Target, a DUF4174 domain-containing protein from Mariniradius: MQWKNRVVVYFPEKGKSLEAKGLEEEMAELKLVWFNLDNDLKTNYPKPIHPDFVHSLKGKFDDVSPGSWVLLGLDGGIKLSGRGDPDWKLIFSTINSMPMRRAETKREIYF

Starting minibinder, 73 residues: SFPDPVDDPAFFASLTEEQVRDYLAEVVIEARHLRRLYREGGGRFNALERQQYRRIMRMRRRLNARLAELLAQ

Here is the predicted structure of the unmutated complex.
Amino acid sequence: MQWKNRVVVYFPEKGKSLEAKGLEEEMAELKLVWFNLDNDLKTNYPKPIHPDFVHSLKGKFDDVSPGSWVLLGLDGGIKLSGRGDPDWKLIFSTINSMPMRRAETKREIYF
Amino acid sequence: SFPDPVDDPAFFASLTEEQVRDYLAEVVIEARHLRRLYREGGGRFNALERQQYRRIMRMRRRLNARLAELLAQ
């Protein structure tokens, strides 16, 4: 599967779910999708999710404690992680500080 | 699956000097955030943070090896 998005994965504590209301425009600008890895998978990704993707994601992070989150870059590598609920301000500022984000913005200007 | 460029020799072989320096700058940012988590966690990493630490160390090592290769040309 070809990665074209940055990904946040949330591993929810019991009774919690990812809160991202009001952030849709910023997430679209940063090509950011999120996954709430609960019994019922929730995401803002607009296309159907292949079960193999979900299985691989759970396998990669099988020893991660509930109440954690991770940011995967465009290349699929872990760029940032945190304890507790996703810190969107930190996530957005970190993405915007990356050389890869600057290169992406430059290409968009030269459309 | 989740391919990670840190595990792919062809990825590093494809990098220009500018790209290597950009990735090294990203590693510095990643390491700074991980060091903060270490302090906040009482001088201990959890499993996810250890995964991140090992990746940072591999990425830095392999980027530096590629840089040395490019500078020797």
């Amino acid at each position: 599967m070809q990665w074209k998005n940055r990904v946040v994965v949330y591993f929810p504590e019991k009774g919690k779910s990812l809160e991202a209301k009001g952030l849709e425009e910023e997430m679209a600008e940063l090509k950011l999708v999120w996954f709430n890895l609960d019994n019922d998978l929730k995401t803002n990704y607009p296309k159907p999710i292949h079960p193999d993707f979900v299985h691989s994601l759970k396998g990669k992070f099988d020893d991660v404690s509930p109440g954690s989150w991770v940011l995967l870059g465009l290349d699929g590598g872990i760029k940032l992680s945190g304890r507790g609920d996703p810190d969107w301000k930190l996530i957005f500022s970190t993405i915007n500080s990356m050389p890869m984000r600057r290169a992406e913005t430059k290409r968009e200007i030269y459309f | 699956s989740f391919p990670d460029p840190v595990d792919d020799p062809a990825f590093f072989a494809s990098l220009t000097e500018e790209q290597v320096r950009d990735y090294l700058a990203e590693v510095v940012i990643e390491a700074r955030h991980l060091r903060r988590l270490y302090r906040e966690g009482g001088g201990r990493f959890n499993a996810l943070e250890r995964q991140q630490y090992r990746r940072i160390m591999r990425m830095r090592r392999r980027l530096n090896a590629r840089l040395a290769e490019l500078l020797a040309q």

The site combined helical target residues (F53 to F61, and M100), strand residues (V70, L72 and K79 to R83), and loops carrying D63 and D75. The binder met it with its N-terminal loop, helix 2 and helix 3. All structures and outcomes here were computed rather than measured, with each mutation's effect inferred from a prediction of the interface.

## Step 1: F2P

With F2P, the binder was predicted to bind less tightly than the starting design. In the binder's N-terminal loop, F2 had packed against target W3, F53, S56, L57, K60 and L72. Proline reached only target Q2, suggesting that its small ring could not cover this largely hydrophobic patch.

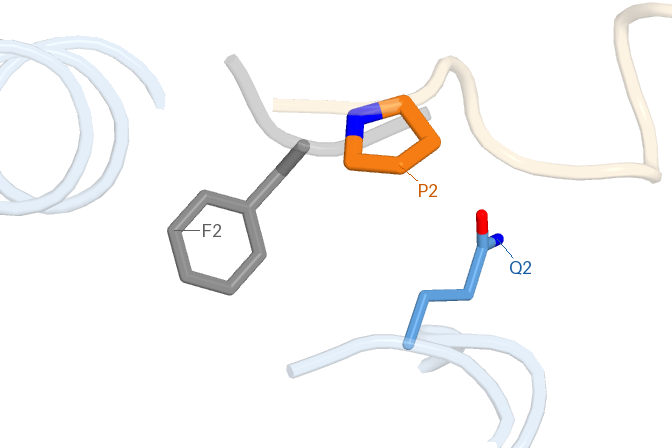
F2P near target Q2, with the old binder overlaid on the new pose, the old side chain gray, the new one orange and target residues blue. Here and below, any dashes link polar atoms that lie close in one sampled model; the text goes by what most predictions agree on, which may be fewer bonds.

## Step 2: F2V and L48T

For F2V with L48T, predicted affinity went down. Valine made no lasting target contact. On binder helix 3, L48 had nestled against target F61, V64, V70 and S81, whereas threonine hydrogen-bonded to target D63, and the binder shifted. Both mutations gave up hydrophobic packing, so either could have been responsible.

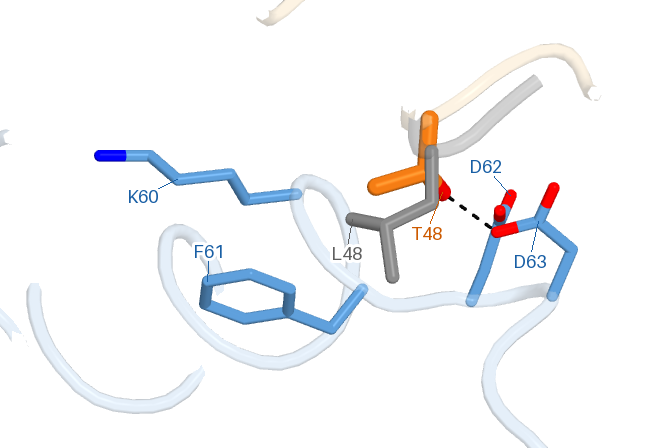
L48T near target K60, F61, D62 and D63, with the old binder overlaid on the new pose.

## Step 3: Q19G

Computationally, the binder carrying Q19G bound comparably to the best design so far, and the mutation was not kept. Neither residue at this helix 2 position maintained contact with the target. Glycine can destabilize a helix, but no cost showed here.

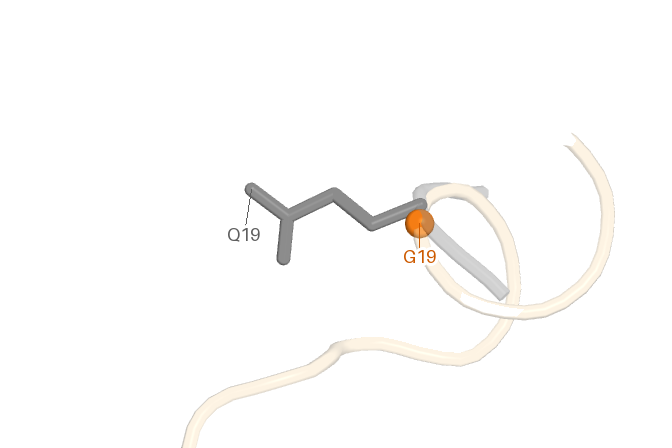
Q19G, with no target residue close enough to draw.

## Step 4: F2I, E26D and E30Y

With F2I, E26D and E30Y, the modelled binding was weaker. Isoleucine kept part of the phenylalanine's patch but lost target F53 and L72. On binder helix 2, E26 and E30 had both formed salt bridges to target K79. The shorter aspartate and the uncharged tyrosine formed none, though both packed against target M98. The packing and charge effects could not be separated.

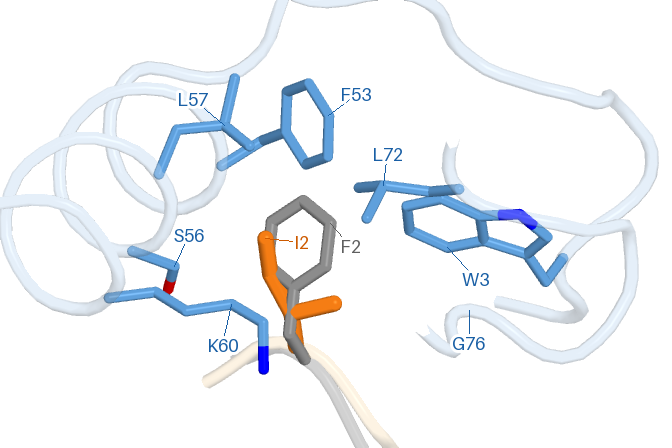
F2I among target W3, F53, S56, L57, K60, L72 and G76.

## Step 5: D22A

Mutation D22A left predicted affinity about level and was not kept. On binder helix 2, D22 had rested against target P99, which alanine only grazed. That contact apparently contributed little.

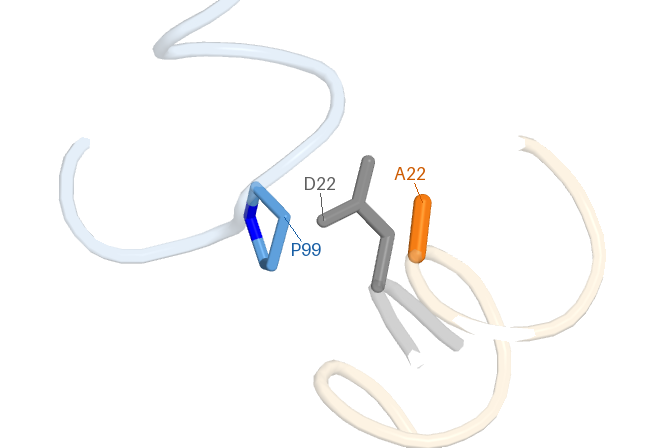
D22A beside target P99.

## Step 6: A47R, Q51R and R55Y

Computationally, the binder carrying A47R, Q51R and R55Y, all on helix 3, compared unfavorably with the best design so far. Binder R47 lay against target D63, as alanine had. Binder R51 kept the hydrogen bond to the target K60 backbone, adding packing on F61 and a salt bridge to D63. Tyrosine at 55 stayed against target G77 but lost the salt bridge to D75. The new contacts evidently did not offset the combined cost.

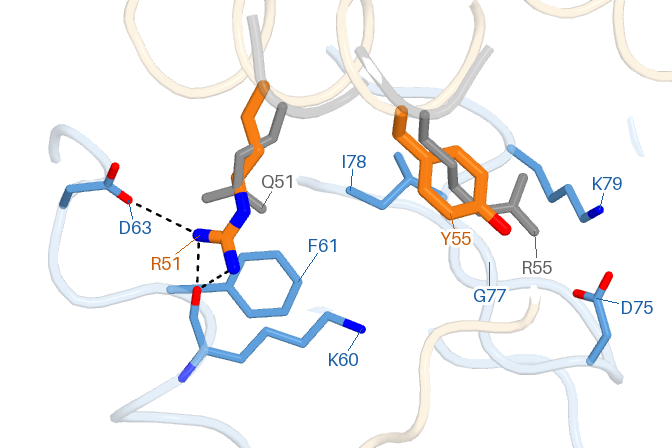
Q51R and R55Y near target K60, F61, D63, D75, G77 and K79.

## Step 7: E26I and R36E

With E26I and R36E on helix 2, the binder was predicted to bind far less tightly, and no reliable pose emerged. Binder E26 had paired with target K79 and hydrogen-bonded to the M100 backbone, which an isoleucine side chain cannot do. Binder R36 had only brushed target L90. Losing E26 was a plausible cause, though the charge reversal could also have mattered.

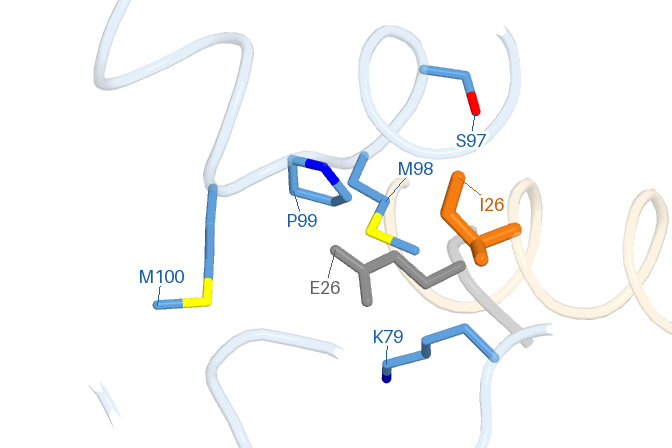
E26I near target K79, S97, M98, P99 and M100.

## Step 8: E30A and R55T

For E30A with R55T, predicted affinity fell. The smaller side chains gave up the binder's salt bridges from E30 to target K79 and from R55 to target D75. Alanine and threonine scarcely reached target K79 and I78, respectively, so lost packing could have mattered as much as lost charge.

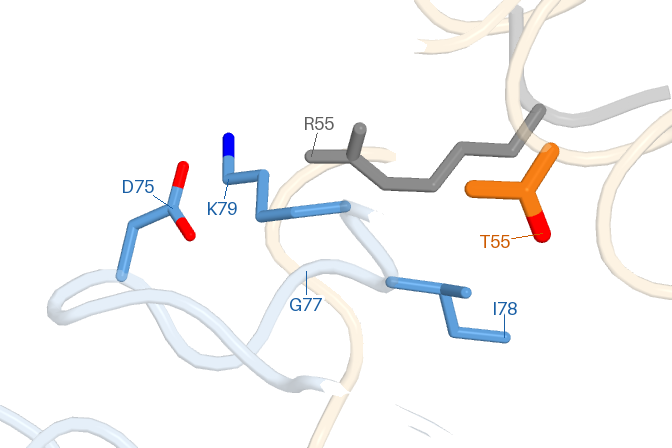
R55T near target D75, G77, I78 and K79.

## Step 9: F2I and L48P

Computationally, the binder carrying F2I and L48P bound far worse than the best design so far and had no dependable pose. Both hydrophobic contacts altered in step 2 were changed again. Proline also lacks the backbone NH used in helical hydrogen bonding and may have distorted helix 3.

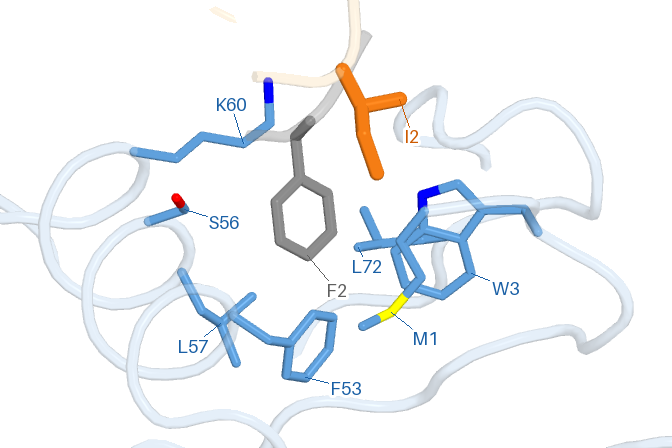
F2I near target W3, F53, S56, L57, K60 and L72, with the variant overlaid on the earlier design's pose.

## Step 10: D22A and L37Q

With D22A and L37Q, the binder was predicted to bind more tightly, and this became the best design so far. On binder helix 2, L37 had barely reached target S81, whereas glutamine hydrogen-bonded to both its side chain and its backbone. An amide suits such a strand position because it can both donate and accept hydrogen bonds. Binder A22 only skimmed target P99 and M100, and D22A alone had been neutral, so L37Q probably supplied the gain.

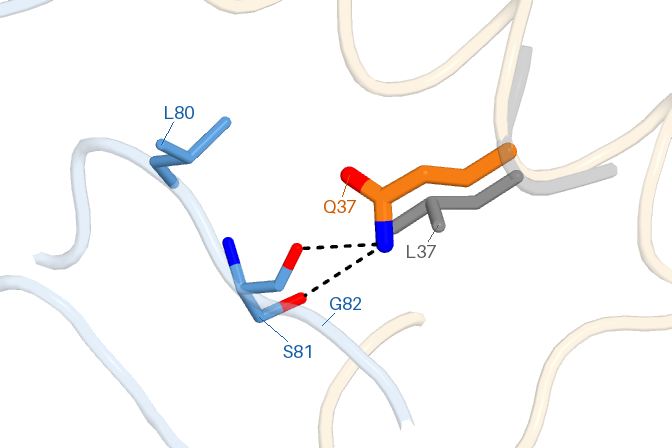
L37Q beside target L80, S81 and G82.

## Step 11: A47R

Mutation A47R sent predicted affinity sharply down. Arginine kept alanine's packing against target D63 and added a salt bridge to it. However, binder Q51 lost the packing on target F61 and the hydrogen bond to D63 that it had in the best design so far. The long side chain may have disturbed its neighbor, showing that a new salt bridge need not be a net gain.

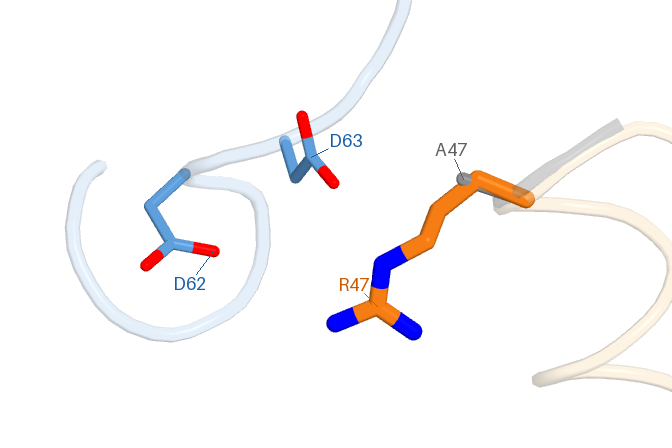
A47R beside target D62 and D63.

## Step 12: A22S and A47L

Computationally, the binder carrying A22S and A47L bound less well than the best design so far. Binder S22 made only glancing contact with target P99. Leucine packed against target D63, but binder Q51 again lost target F61. This suggested that bulk at 47 was a problem even without charge, although A22S was not tested alone.

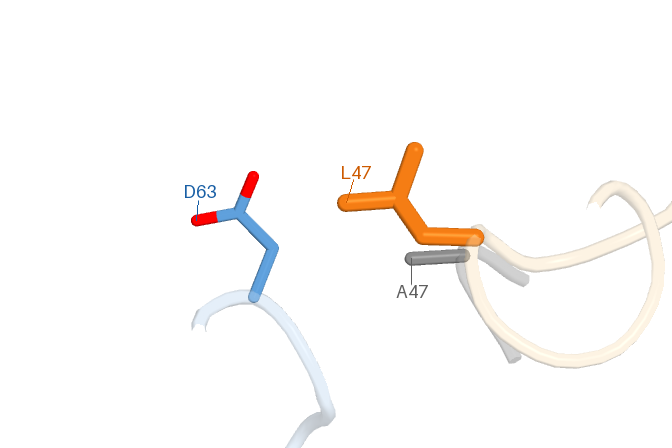
A47L beside target D63.

## Step 13: F2Y, E30M and R55Q

With F2Y, E30M and R55Q, the modelled binding was tighter, and all three were carried forward. Tyrosine preserved the aromatic packing on target F53, S56, L57, K60, L72 and G76. Methionine lay against target K79 without a salt bridge, an arrangement that lysine's long aliphatic stem allows. Glutamine gave up target D75 but packed on I78, hydrogen-bonded to its backbone and removed a positive charge near K79. Binder D4 also gained a salt bridge to target K60. No single mutation could be credited.

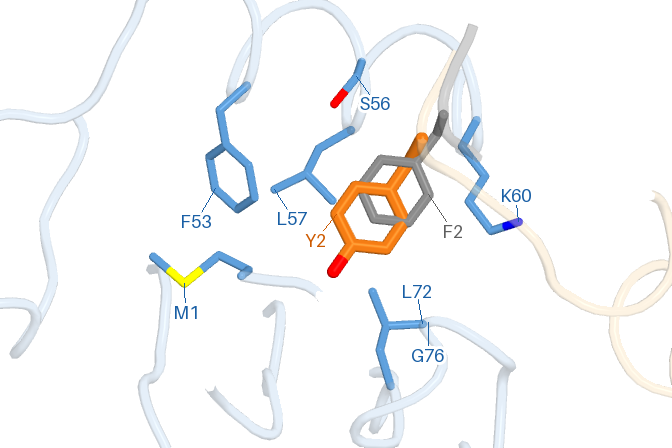
F2Y among target F53, S56, L57, K60, L72 and G76.

## Step 14: Q55R

Mutation Q55R raised predicted affinity, giving a new best design so far. The restored arginine kept glutamine's contacts with target I78 and added packing on G77, without regaining the D75 salt bridge. Binder Y2 and Q52 gained hydrogen bonds to the backbones of target G76 and I78, respectively, while binder R44 lost its bond to target R83. Arginine's longer reach probably suited this loop, and the previous gain apparently came from F2Y, E30M or both.

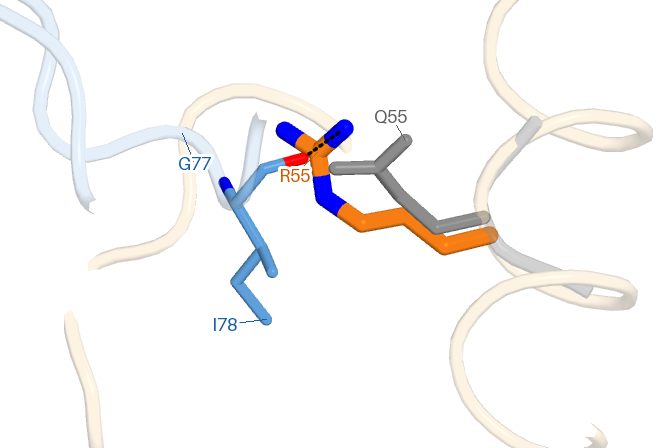
Q55R beside target G77 and I78.

## Step 15: D4W, Y23H and M30W

Computationally, the binder carrying D4W, Y23H and M30W bound much worse than the best design so far. Binder D4 had paired with target K60, Y23 on helix 2 had hydrogen-bonded to target D75, and M30 had packed on target K79. In a shifted pose, W4 met target M98, while H23 and W30 only grazed target R102 and T94, respectively. Binder Y2 also lost target S56, L57 and K60. The bulky tryptophans may have been hard to fit in the earlier pose.

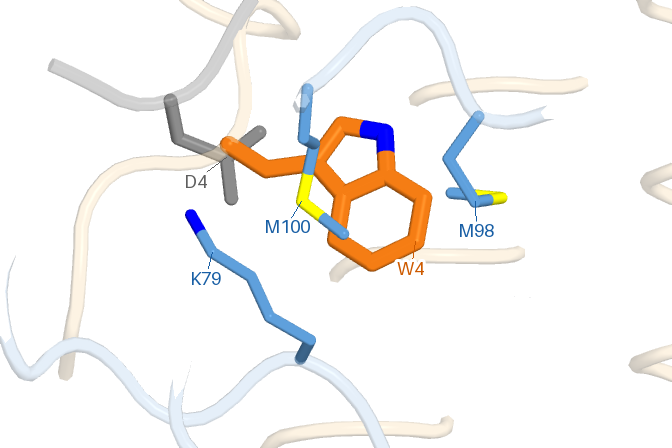
D4W near target K79, M98 and M100, with the old binder overlaid on the new pose.

## Step 16: S1P, Y23D and I29F

With S1P, Y23D and I29F, the binder was predicted to bind far less tightly and could not be placed with confidence. Binder S1 had hardly touched target S56, and I29 on helix 2 had packed against target M98. Aspartate at 23 replaced a hydrogen-bond donor to target D75 with a like charge. Repulsion there or crowding by phenylalanine was plausible, but neither was isolated.

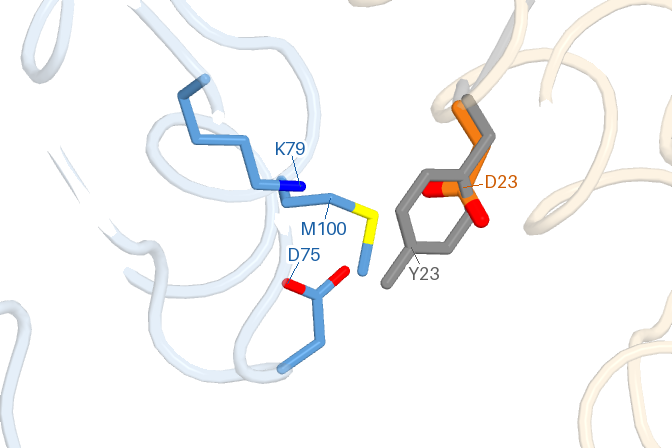
Y23D near target D75, K79 and M100, with the variant overlaid on the earlier design's pose.

## The overall best design

The best design came from step 14 and differed from the start by F2Y, D22A, E30M and L37Q. It had a confidently modelled interface and far better predicted binding than the starting design.

Final sequence: SYPDPVDDPAFFASLTEEQVRAYLAEVVIMARHLRRQYREGGGRFNALERQQYRRIMRMRRRLNARLAELLAQ

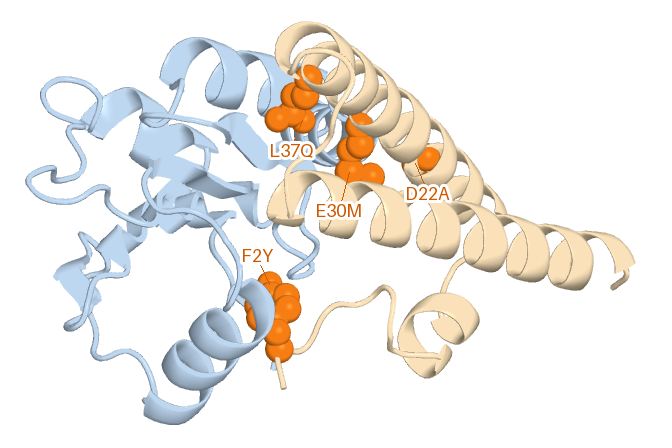
The final complex, with the target pale blue, the binder pale orange and side chains that differ from the start as orange spheres.

## What this target wants from a binder

The predictions favored an aromatic ring at binder position 2, against target F53, L57 and L72, and leucine at 48, against target F61, V64 and V70. Every variant with a smaller residue at either position fared worse, though only F2P was tested alone.

Along the target's I78 to S81 stretch, they favored hydrogen bonding to the backbone, with glutamine at binder position 37 and arginine over glutamine at 55. Near target K79, the best design kept binder E26 for a salt bridge and used methionine at 30 for packing. It also kept binder Y23 against target D75, although 23, 26 and 30 were only ever changed alongside other positions. Binder positions 19 and 22 tolerated small side chains.

The predictions disfavored enlarging binder A47, even to gain a salt bridge with target D63. They also disfavored combinations that put proline in helix 3, tryptophans at 4 and 30, or an acidic side chain at 23.